# Designing a nanobody against a bacterial nitroreductase

Target, a bacterial nitroreductase: MKVSDAIKNRHSVRAFLNNPVSTELIKELLKQSSRCPSGGNLQPWKIYVINEDSMKDFLKFQSKWSEPETPAYDIYPRDLKEPYKSFSKKVGEQMYGSLGIAREDKEARWKQVFKNYEFFGAPAALFCFVDRQMGPPQWSDLGMFLQTFMLLAQEHGLDTCAQEIWSMKQESVSKFLNVDDNQMIFCGMAIGYKDQEAPINQFRTERQNIEDWCKII

Starting nanobody, numbered sequentially along its chain: QVQLQESGGGLVQAGGSLRLSCTYSGQTYLIISFGWFRQAPGKERETVATIYWYDDKTQYADAVKGRFTISRDNAKDTVYLEMNSLKPEDTAVYYCASEEIEDYYLIKINWGQGTQVTVSS

Predicted starting complex, target first:
């Protein structure tokens, strides 16, 4: 598979088949992903994988969690401005439109959002943590690592969904994984085989024309 | 614009009680939960209590369990934190926050400005 093909094929998948995912395959793809660059070669990613029995244990642990959660960071700016507000509205309309969920059906939309916490039915997942001393450049390095993994997954017919919403659950996730309090949760990621028949997997997000974000000097 | 406004803070003796109020106003699409958070000087902000909007399920930090109660009054658009058996360790700025979904799927947290609670020994 060419890199350009992997880029075209990769999208955030929100319905997965139950087909088992090989833990050894995930480990191999993570190992290869470590070739992504990082500033000063700091390699700031801390990766925790759940699969098979540990996925079942995690979901059970989540369902029993009774302590409050402290969000690790604000996923979106408080007062999101144009053009970003319009971009978000359009993708949301496309996603819920694919499911036939009307704007007025707030309960159905709420239930769809909370499928994130079940990894959209994926049998495997990872969590990415970072030491709390790290800042925005290291967070960018995490993005490069995770994108490298998502592209490599395409070579093996694996699909993914990166999930910043897990940063809203840092206490329970850190407790389950026995993570030191000097690490901050950055995100989760569902890993599995796409349900190609699911309507939510049928749309692709749009991209701006290059002239809107790139200026040749 | 959604706004959260806290009130009811102040100075109280150890063993005393206070009730904090958080009124909200403005437009929001969907509320997931309200929470009370606190931050003591030189310490990180921590979650104290959460109430989920659809089922009124509540969660409490171990340090306040049995002493604090979160509740809401939909007629007044208000969330409360009833604090009993207060200890000097409860001294902090208390913040109300809401976890919300906008029409699209954007999850965001709105924060109040905070109210000071001081518990003297």
């Amino acid at each position: 598979m060419k890199v350009s093909d992997a880029i075209k094929n990769r999208h955030s998948v929100r319905a997965f088949l139950n087909n088992p995912v090989s833990t050894e395959l995930i480990k191999e793809l993570l190992k290869q992903s470590s070739r992504c660059p990082s500033g000063g070669n700091l390699q700031p990613w801390k990766i925790y994988v759940i699969n098979e029995d540990s996925m079942k244990d995690f979901l059970k642990f989540q369902s029993k969690w009774s302590e409050p959660e402290t969000p690790a960071y604000d996923i979106y700016p408080r007062d999101l401005k144009e053009p970003y507000k319009s971009f978000s509205k359009k993708v949301g309309e496309q996603m819920y439109g694919s499911l036939g969920i009307a704007r007025e059906d707030k309960e159905a939309r709420w239930k769809q959002v909370f499928k994130n916490y079940e990894f959209f039915g994926a049998p495997a997942a990872l969590f990415c943590f970072v030491d709390r001393q790290m800042g925005p450049p290291q967070w960018s390095d995490l993005g490069m690592f995770l994108q490298t993994f998502m592209l490599l997954a395409q070579e093996h017919g694996l699909d993914t969904c990166a999930q910043e919403i897990w940063s809203m659950k840092q206490e329970s996730v850190s407790k389950f994984l026995n993570v030191d309090d000097n690490q901050m949760i950055f995100c989760g990621m569902a890993i599995g085989y796409k349900d190609q028949e699911a309507p939510i997997n049928q749309f692709r997000t749009e991209r701006q024309n290059i002239e809107d974000w790139c200026k040749i000097i | 614009q959604v706004q959260l406004q806290e009130s009811g803070g102040g100075l109280v003796q150890a063993g005393g009680s206070l009730r904090l109020s958080c009124t909200y106003s403005g437009q929001t699409y969907l509320i997931i939960s309200f929470g009370w958070f606190r931050q003591a000087p030189g310490k990180e902000r921590e979650t104290v209590a959460t109430i989920y909007w659809y089922d009124d399920k509540t969660q409490y930090a171990d340090a306040v369990k049995g002493r604090f109660t979160i509740s809401r009054d939909n007629a007044k658009d208000t969330v409360y934190l009833e604090m009993n058996s207060l200890k000097p360790e409860d001294t902090a700025v208390y913040y109300c926050a809401s976890e919300e979904i906008e029409d699209y799927y954007l999850i965001k947290i709105n924060w109040g400005q905070g109210t000071q609670v001081t518990v003297s020994s």

The structures and binding effects described here, however plausible, are computed predictions rather than measurements.

## Design 1: Y54E and I107R

With Y54E in CDR2 and I107R in CDR3, the modelled interaction gets much weaker. In the starting nanobody, Y54 rests against target W110, and I107 against target I165 and M168. Both substitutions put a charge where there was a nonpolar contact, which is probably costly because burying a charge strips away its water. The variant cannot be placed reliably, so its own contacts are unknown. The starting design remains the running best.

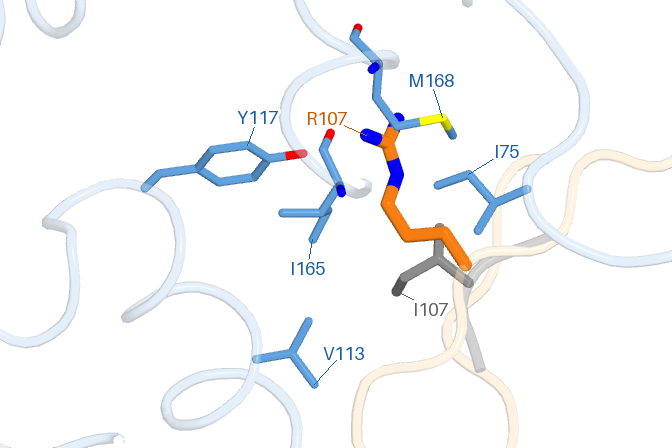
I107R, with the variant laid onto the earlier pose, showing the old side chain in gray, the new one in orange and target I75, V113, Y117, I165 and M168 in blue. In every panel, a dashed line is a polar contact in that particular model; the discussion ignores those that don't recur across predictions.

## Design 2: W53F and I101L

Combining W53F in CDR2 with I101L in CDR3 gives a better predicted binder. Neither ring at binder position 53 makes a lasting target contact, and L101 touches target V113 just as isoleucine did. The side chains change shape while staying hydrophobic, but the contacts do not explain the gain. Both substitutions are carried forward.

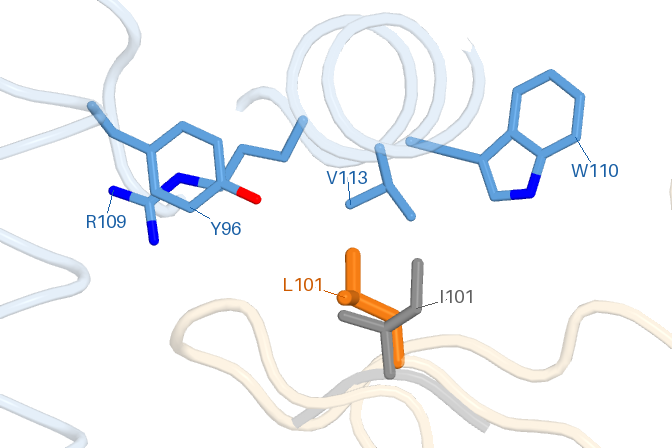
I101L beside target Y96, R109, W110 and V113.

## Design 3: I32V and Y104F

Computed binding goes down with I32V in CDR1 and Y104F in CDR3. Binder residue 32 still touches target W110, though with a smaller side chain. Binder residue 104 leaves target K89 and G92 for Y96, K106, R109 and W110, and its backbone hydrogen-bonds to Y96. Meanwhile, binder Y29 loses its hold on target R103. Either the relocated ring or the trimmed residue 32 could be responsible, and neither substitution is kept.

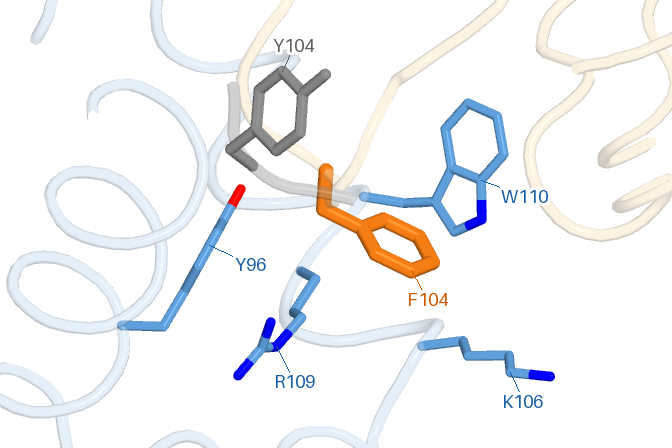
Y104F, with the old binder laid onto the new pose, near target Y96, K106, R109 and W110.

## Design 4: I32V and T50S

Pairing I32V with T50S in CDR2 has a large negative predicted effect. In the running best, I32 lies against target W110 and T50 grazes target P68. Each substitution removes only a methyl group, yet no dependable bound structure emerges. Since I32V appears in both this design and the previous one, position 32 may need more bulk than valine offers, although the change is never tested alone. The running best stands.

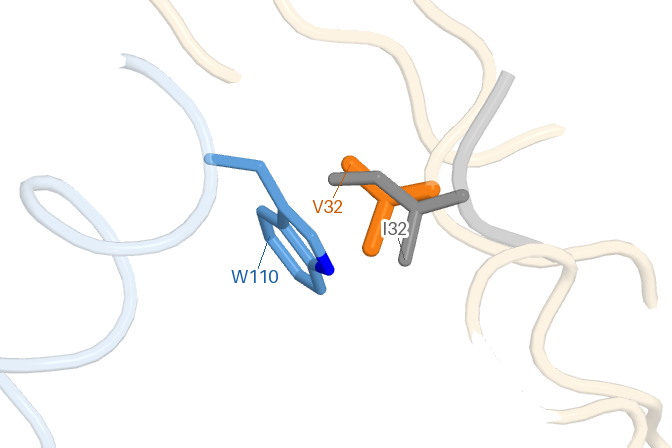
I32V next to target W110.

## Design 5: T50R and E99P

T50R in CDR2 and E99P in CDR3 are together predicted to be very harmful. Binder T50 only brushes target P68, while binder E99 lies against target M168. Arginine may be too large for the threonine's space, and proline may distort the base of CDR3 by restricting its backbone. With the variant's placement uncertain, both explanations are conjecture. The pair is discarded.

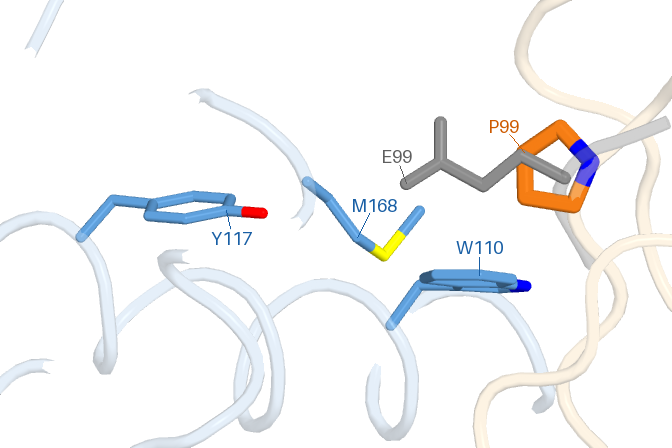
E99P near target W110, Y117 and M168.

## Design 6: I107L and K108P

The modelled interaction gets stronger with the neighbouring CDR3 substitutions I107L and K108P. Binder I107 touched target V113 and I165, whereas L107 has no persistent partner. Binder K108 lay against target R78 and hydrogen-bonded to its backbone; P108 gives up that bond but sits against target D74, P77 and R78. A compact, rigid ring plausibly suits this target loop.

The whole nanobody also shifts. Its L30 reaches target R109, its I31 backbone bonds to target W110, and its I32 meets target V113, while its Y29 lets go of target R103 and K106. The gain may owe as much to this rearrangement as to either side chain. Both substitutions join the running best.

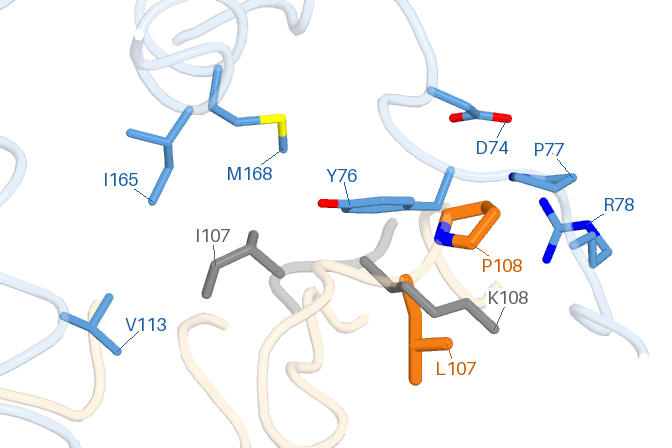
K108P and I107L with target D74, Y76, P77, R78, V113, I165 and M168.

## Design 7: I31W and E102W

Introducing I31W in CDR1 and E102W in CDR3 produces a far poorer predicted binder. Binder I31 engages target W110 through its backbone, and binder E102 only skims target K85 and S88, so neither side chain clearly occupies a pocket that a large ring could fill. The tryptophans may crowd the interface or reshape the loops, but there is no trustworthy pose to check. Neither is retained.

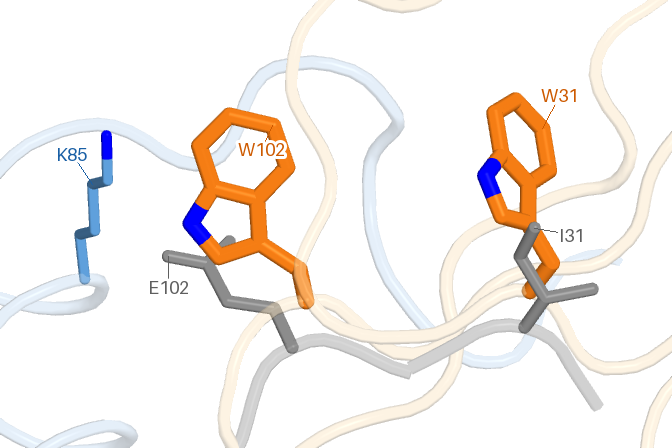
E102W and I31W, shown with target K85.

## Design 8: D103Q and Y105W

The predicted effect of D103Q with Y105W, both in CDR3, is negative. Binder D103 touches target K89 and forms a salt bridge with target R103. Neutral glutamine instead touches target G92 and makes a backbone hydrogen bond to target Y96. Binder W105 keeps the tyrosine's partners, target Y76 and L80. The lost charge pair is a likely cause, though the larger ring may contribute. The running best is unchanged.

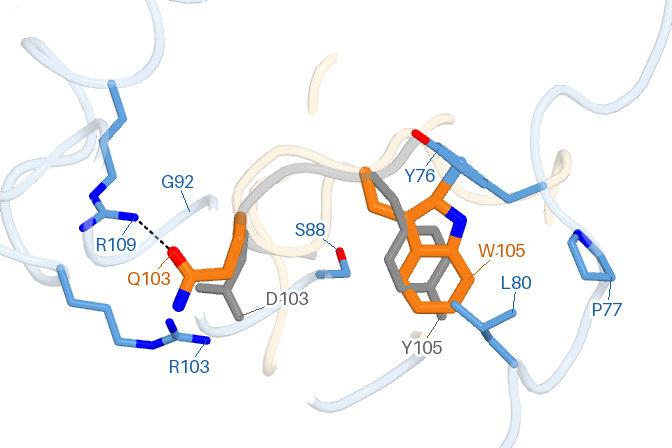
D103Q and Y105W among target Y76, P77, L80, S88, G92, R103 and R109.

## Design 9: T28D and Y104F

Computed binding goes up when T28D in CDR1 accompanies Y104F in CDR3. Binder position 28 has no stable target contact before or after. Removing the hydroxyl from binder Y104 costs a hydrogen bond to target R14, but the ring stays against target R14, V91 and M95 and adds G92. Its backbone now bonds to target Y76, and binder Y105 gains a hydrogen bond to the backbone of target D79.

A nonpolar ring may settle more comfortably on this helical surface. In design 3, Y104F had a different companion substitution and different target neighbours, a reminder that a substitution must be judged in context. This pair is carried forward.

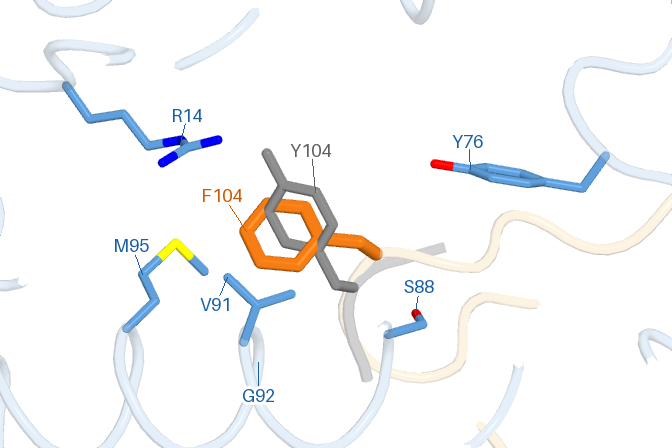
Y104F with target R14, Y76, S88, V91, G92 and M95.

## Design 10: Y54S and P108E

Y54S in CDR2 and P108E in CDR3 make the modelled interaction much weaker. Binder Y54 nestles among target W110, F114 and Y117 and hydrogen-bonds to target K169; the short serine keeps none of this. Binder E108 barely reaches target P77, where proline fitted against D74, P77 and R78, and its charge may be unwelcome near D74. The nanobody shifts and finds other contacts, which apparently cannot make up for those lost. Both substitutions are dropped.

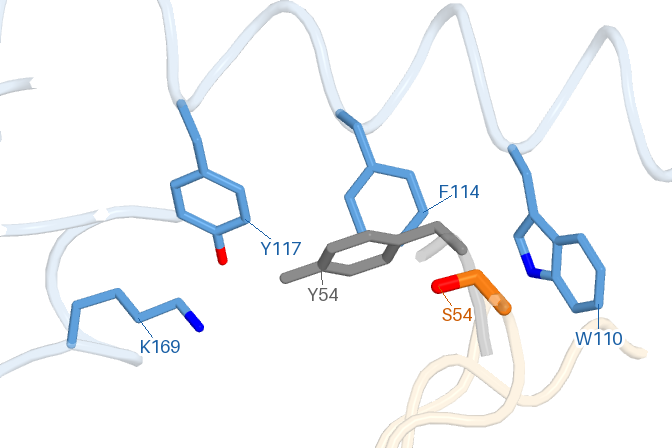
Y54S beside target W110, F114, Y117 and K169.

## Design 11: F53I and D103E

With F53I in CDR2 and D103E in CDR3, computed binding goes down sharply. In the running best, F53 now touches target W110, a contact that isoleucine loses here. Binder E103 preserves the salt bridges to target R103 and R109, so keeping the charge is not enough to protect this design. Elsewhere, binder I32 leaves target V113, and hydrogen bonds vanish between binder Y54 and target K169 and between binder F104 and target Y76. The missing ring or the longer acid may unsettle these contacts. Neither change is kept.

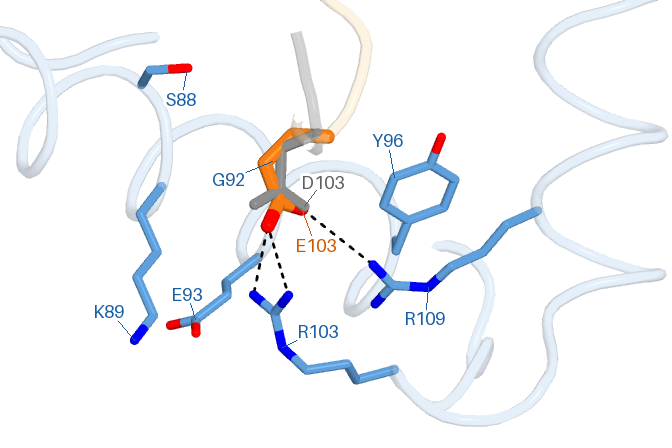
D103E near target S88, K89, G92, E93, Y96, R103 and R109.

## Design 12: I31W and Q59K

The combination of I31W in CDR1 and Q59K in CDR2 is predicted to be very harmful. Binder W31 retains the backbone bond to target W110 but adds no contact. Binder K59 follows target S66, E67 and P68 as glutamine did and also reaches W65, yet it brings a positive charge close to target K169. Binder Y52 and Y54 both lose their hydrogen bonds to that lysine. Repulsion is a reasonable explanation, though W31 may share the blame. The running best stays.

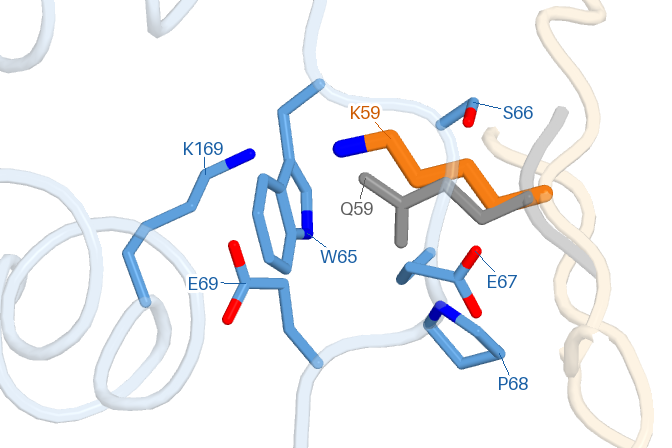
Q59K alongside target W65, S66, E67, P68, E69 and K169.

## Design 13: Y29S and I32L

The CDR1 substitutions Y29S and I32L have a positive predicted effect. Binder Y29 by now only grazes target K85, so serine gives up little, and binder L32 keeps the contact with target V113. Further away, binder D103 gains target K89, binder L106 gains target Y76, and the backbone of binder F104 bonds to target S88. Against that, binder Y52 loses its bond to target K169, and binder D103 its salt bridge to target R109. The benefit may come from a reseating of CDR3, since the local contacts do not explain it. This becomes the running best.

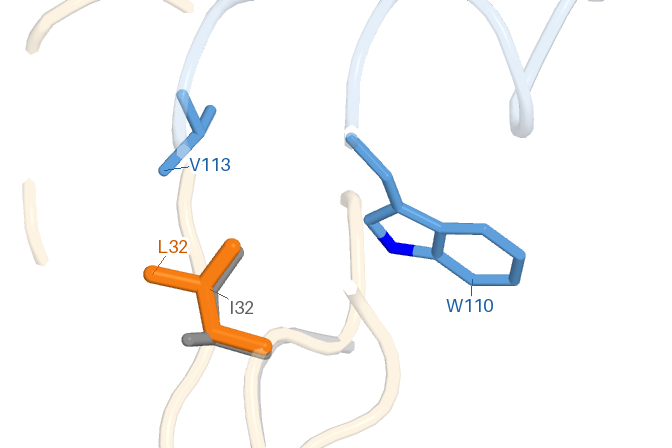
I32L next to target W110 and V113.

## Design 14: F104I and I109P

F104I and I109P, both in CDR3, are predicted to be harmless, leaving computed binding about the same. Binder I104 touches target S88 and V91, a smaller patch than phenylalanine covered, and binder P109 preserves the backbone bond to target R78. The links from binder Y52 to target K169 and from binder D103 to target R109 return, perhaps in compensation. An aromatic ring at binder position 104 thus seems dispensable in this pairing, but without a gain the running best stays as it is.

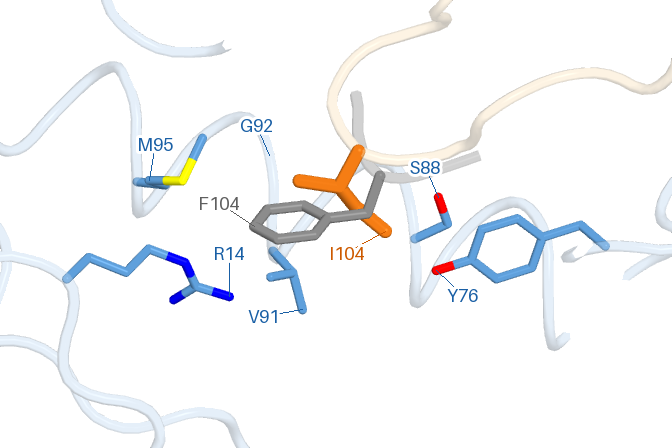
F104I with target R14, Y76, S88, V91, G92 and M95.

## Design 15: L30F and I109W

A poorer predicted binder results from L30F in CDR1 and I109W in CDR3. Binder F30 still touches target R109 and W110 but loses the leucine's contact with target K106. Binder W109 keeps the backbone bond to target R78 and adds contact with target P71. The flat ring at position 30 may fit the target helix less well, although this mix of gains and losses gives no clear cause. The pair is set aside.

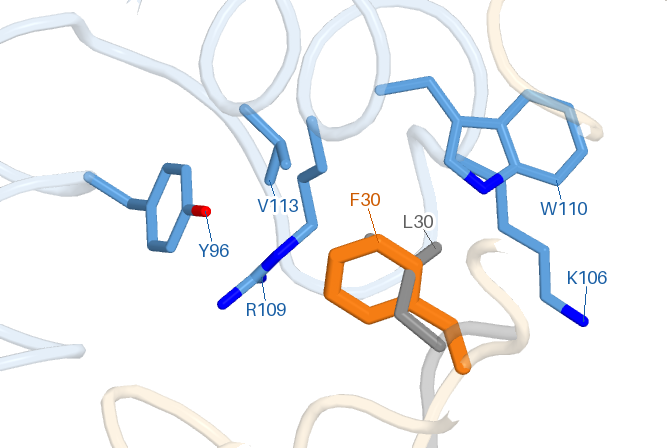
L30F near target Y96, K106, R109, W110 and V113.

## Design 16: F53I and F104Y

The modelled interaction gets weaker with F53I in CDR2 and F104Y in CDR3. This time binder I53 does touch target W110. Binder Y104 regains the hydrogen bond to target R14 but loses the backbone bonds to target Y76 and S88. Binder Y54 also parts from target Y117 and K169. That K169 bond disappeared with F53I in design 11 too, suggesting that the ring at 53 helps position its neighbour, though neither substitution is isolated. Neither is adopted.

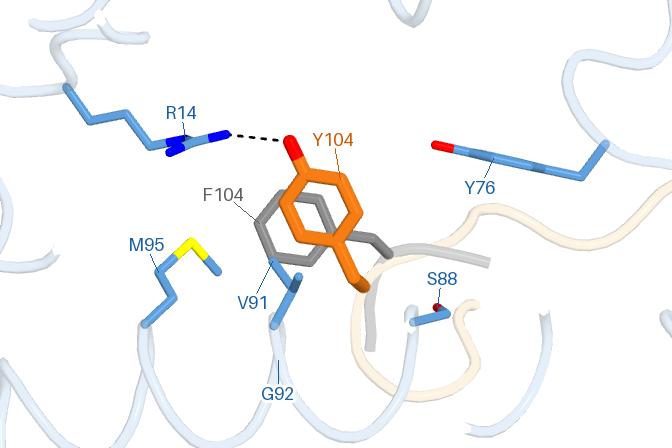
F104Y with target R14, Y76, S88, V91, G92 and M95.

## The final design

Design 13 is the best overall and a far better predicted binder than the starting nanobody. It carries T28D, Y29S, I32L, W53F, I101L, Y104F, I107L and K108P.

Final sequence: QVQLQESGGGLVQAGGSLRLSCTYSGQDSLILSFGWFRQAPGKERETVATIYFYDDKTQYADAVKGRFTISRDNAKDTVYLEMNSLKPEDTAVYYCASEELEDFYLLPINWGQGTQVTVSS

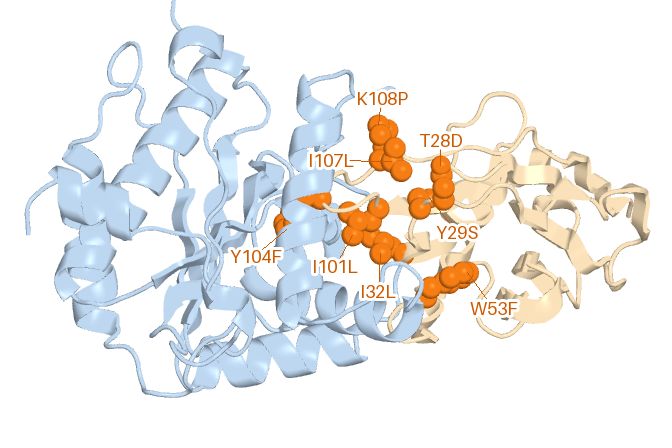
The whole final complex, with the target in pale blue, the binder in pale orange and the side chains that differ from the start as orange spheres.

## What this target wants from a binder

The predictions favor hydrophobic side chains around the target helix bearing W110, V113, F114 and Y117: leucines at binder positions 30 and 32, phenylalanine at 53, and tyrosine at 54, which also hydrogen-bonds to target K169.

In CDR3, they favor aspartate at 103 to pair with target R103, and a nonpolar residue at 104 against target V91. Binder Y105 and P108 cover the target loop from D74 to L80, supported by a backbone bond from binder position 109, while binder E99 and L106 rest on target M168. Along target Q62 to P68, the modelled interface is more polar, relying on binder K57, a neutral Q59, the Y60 backbone and a salt bridge from binder K65 to target E67.

Because the substitutions come in pairs, these preferences remain inferences, as do the warnings. The predictions disfavor designs with a small or charged residue at binder position 54, arginine at 107, glutamate at 108 or a positive charge near target K169. They also disfavor those that shrink residue 32, replace T50 or D103, or put isoleucine at 53 or proline at 99. Extra bulk offers no shortcut, since every design that adds a tryptophan is a poorer predicted binder.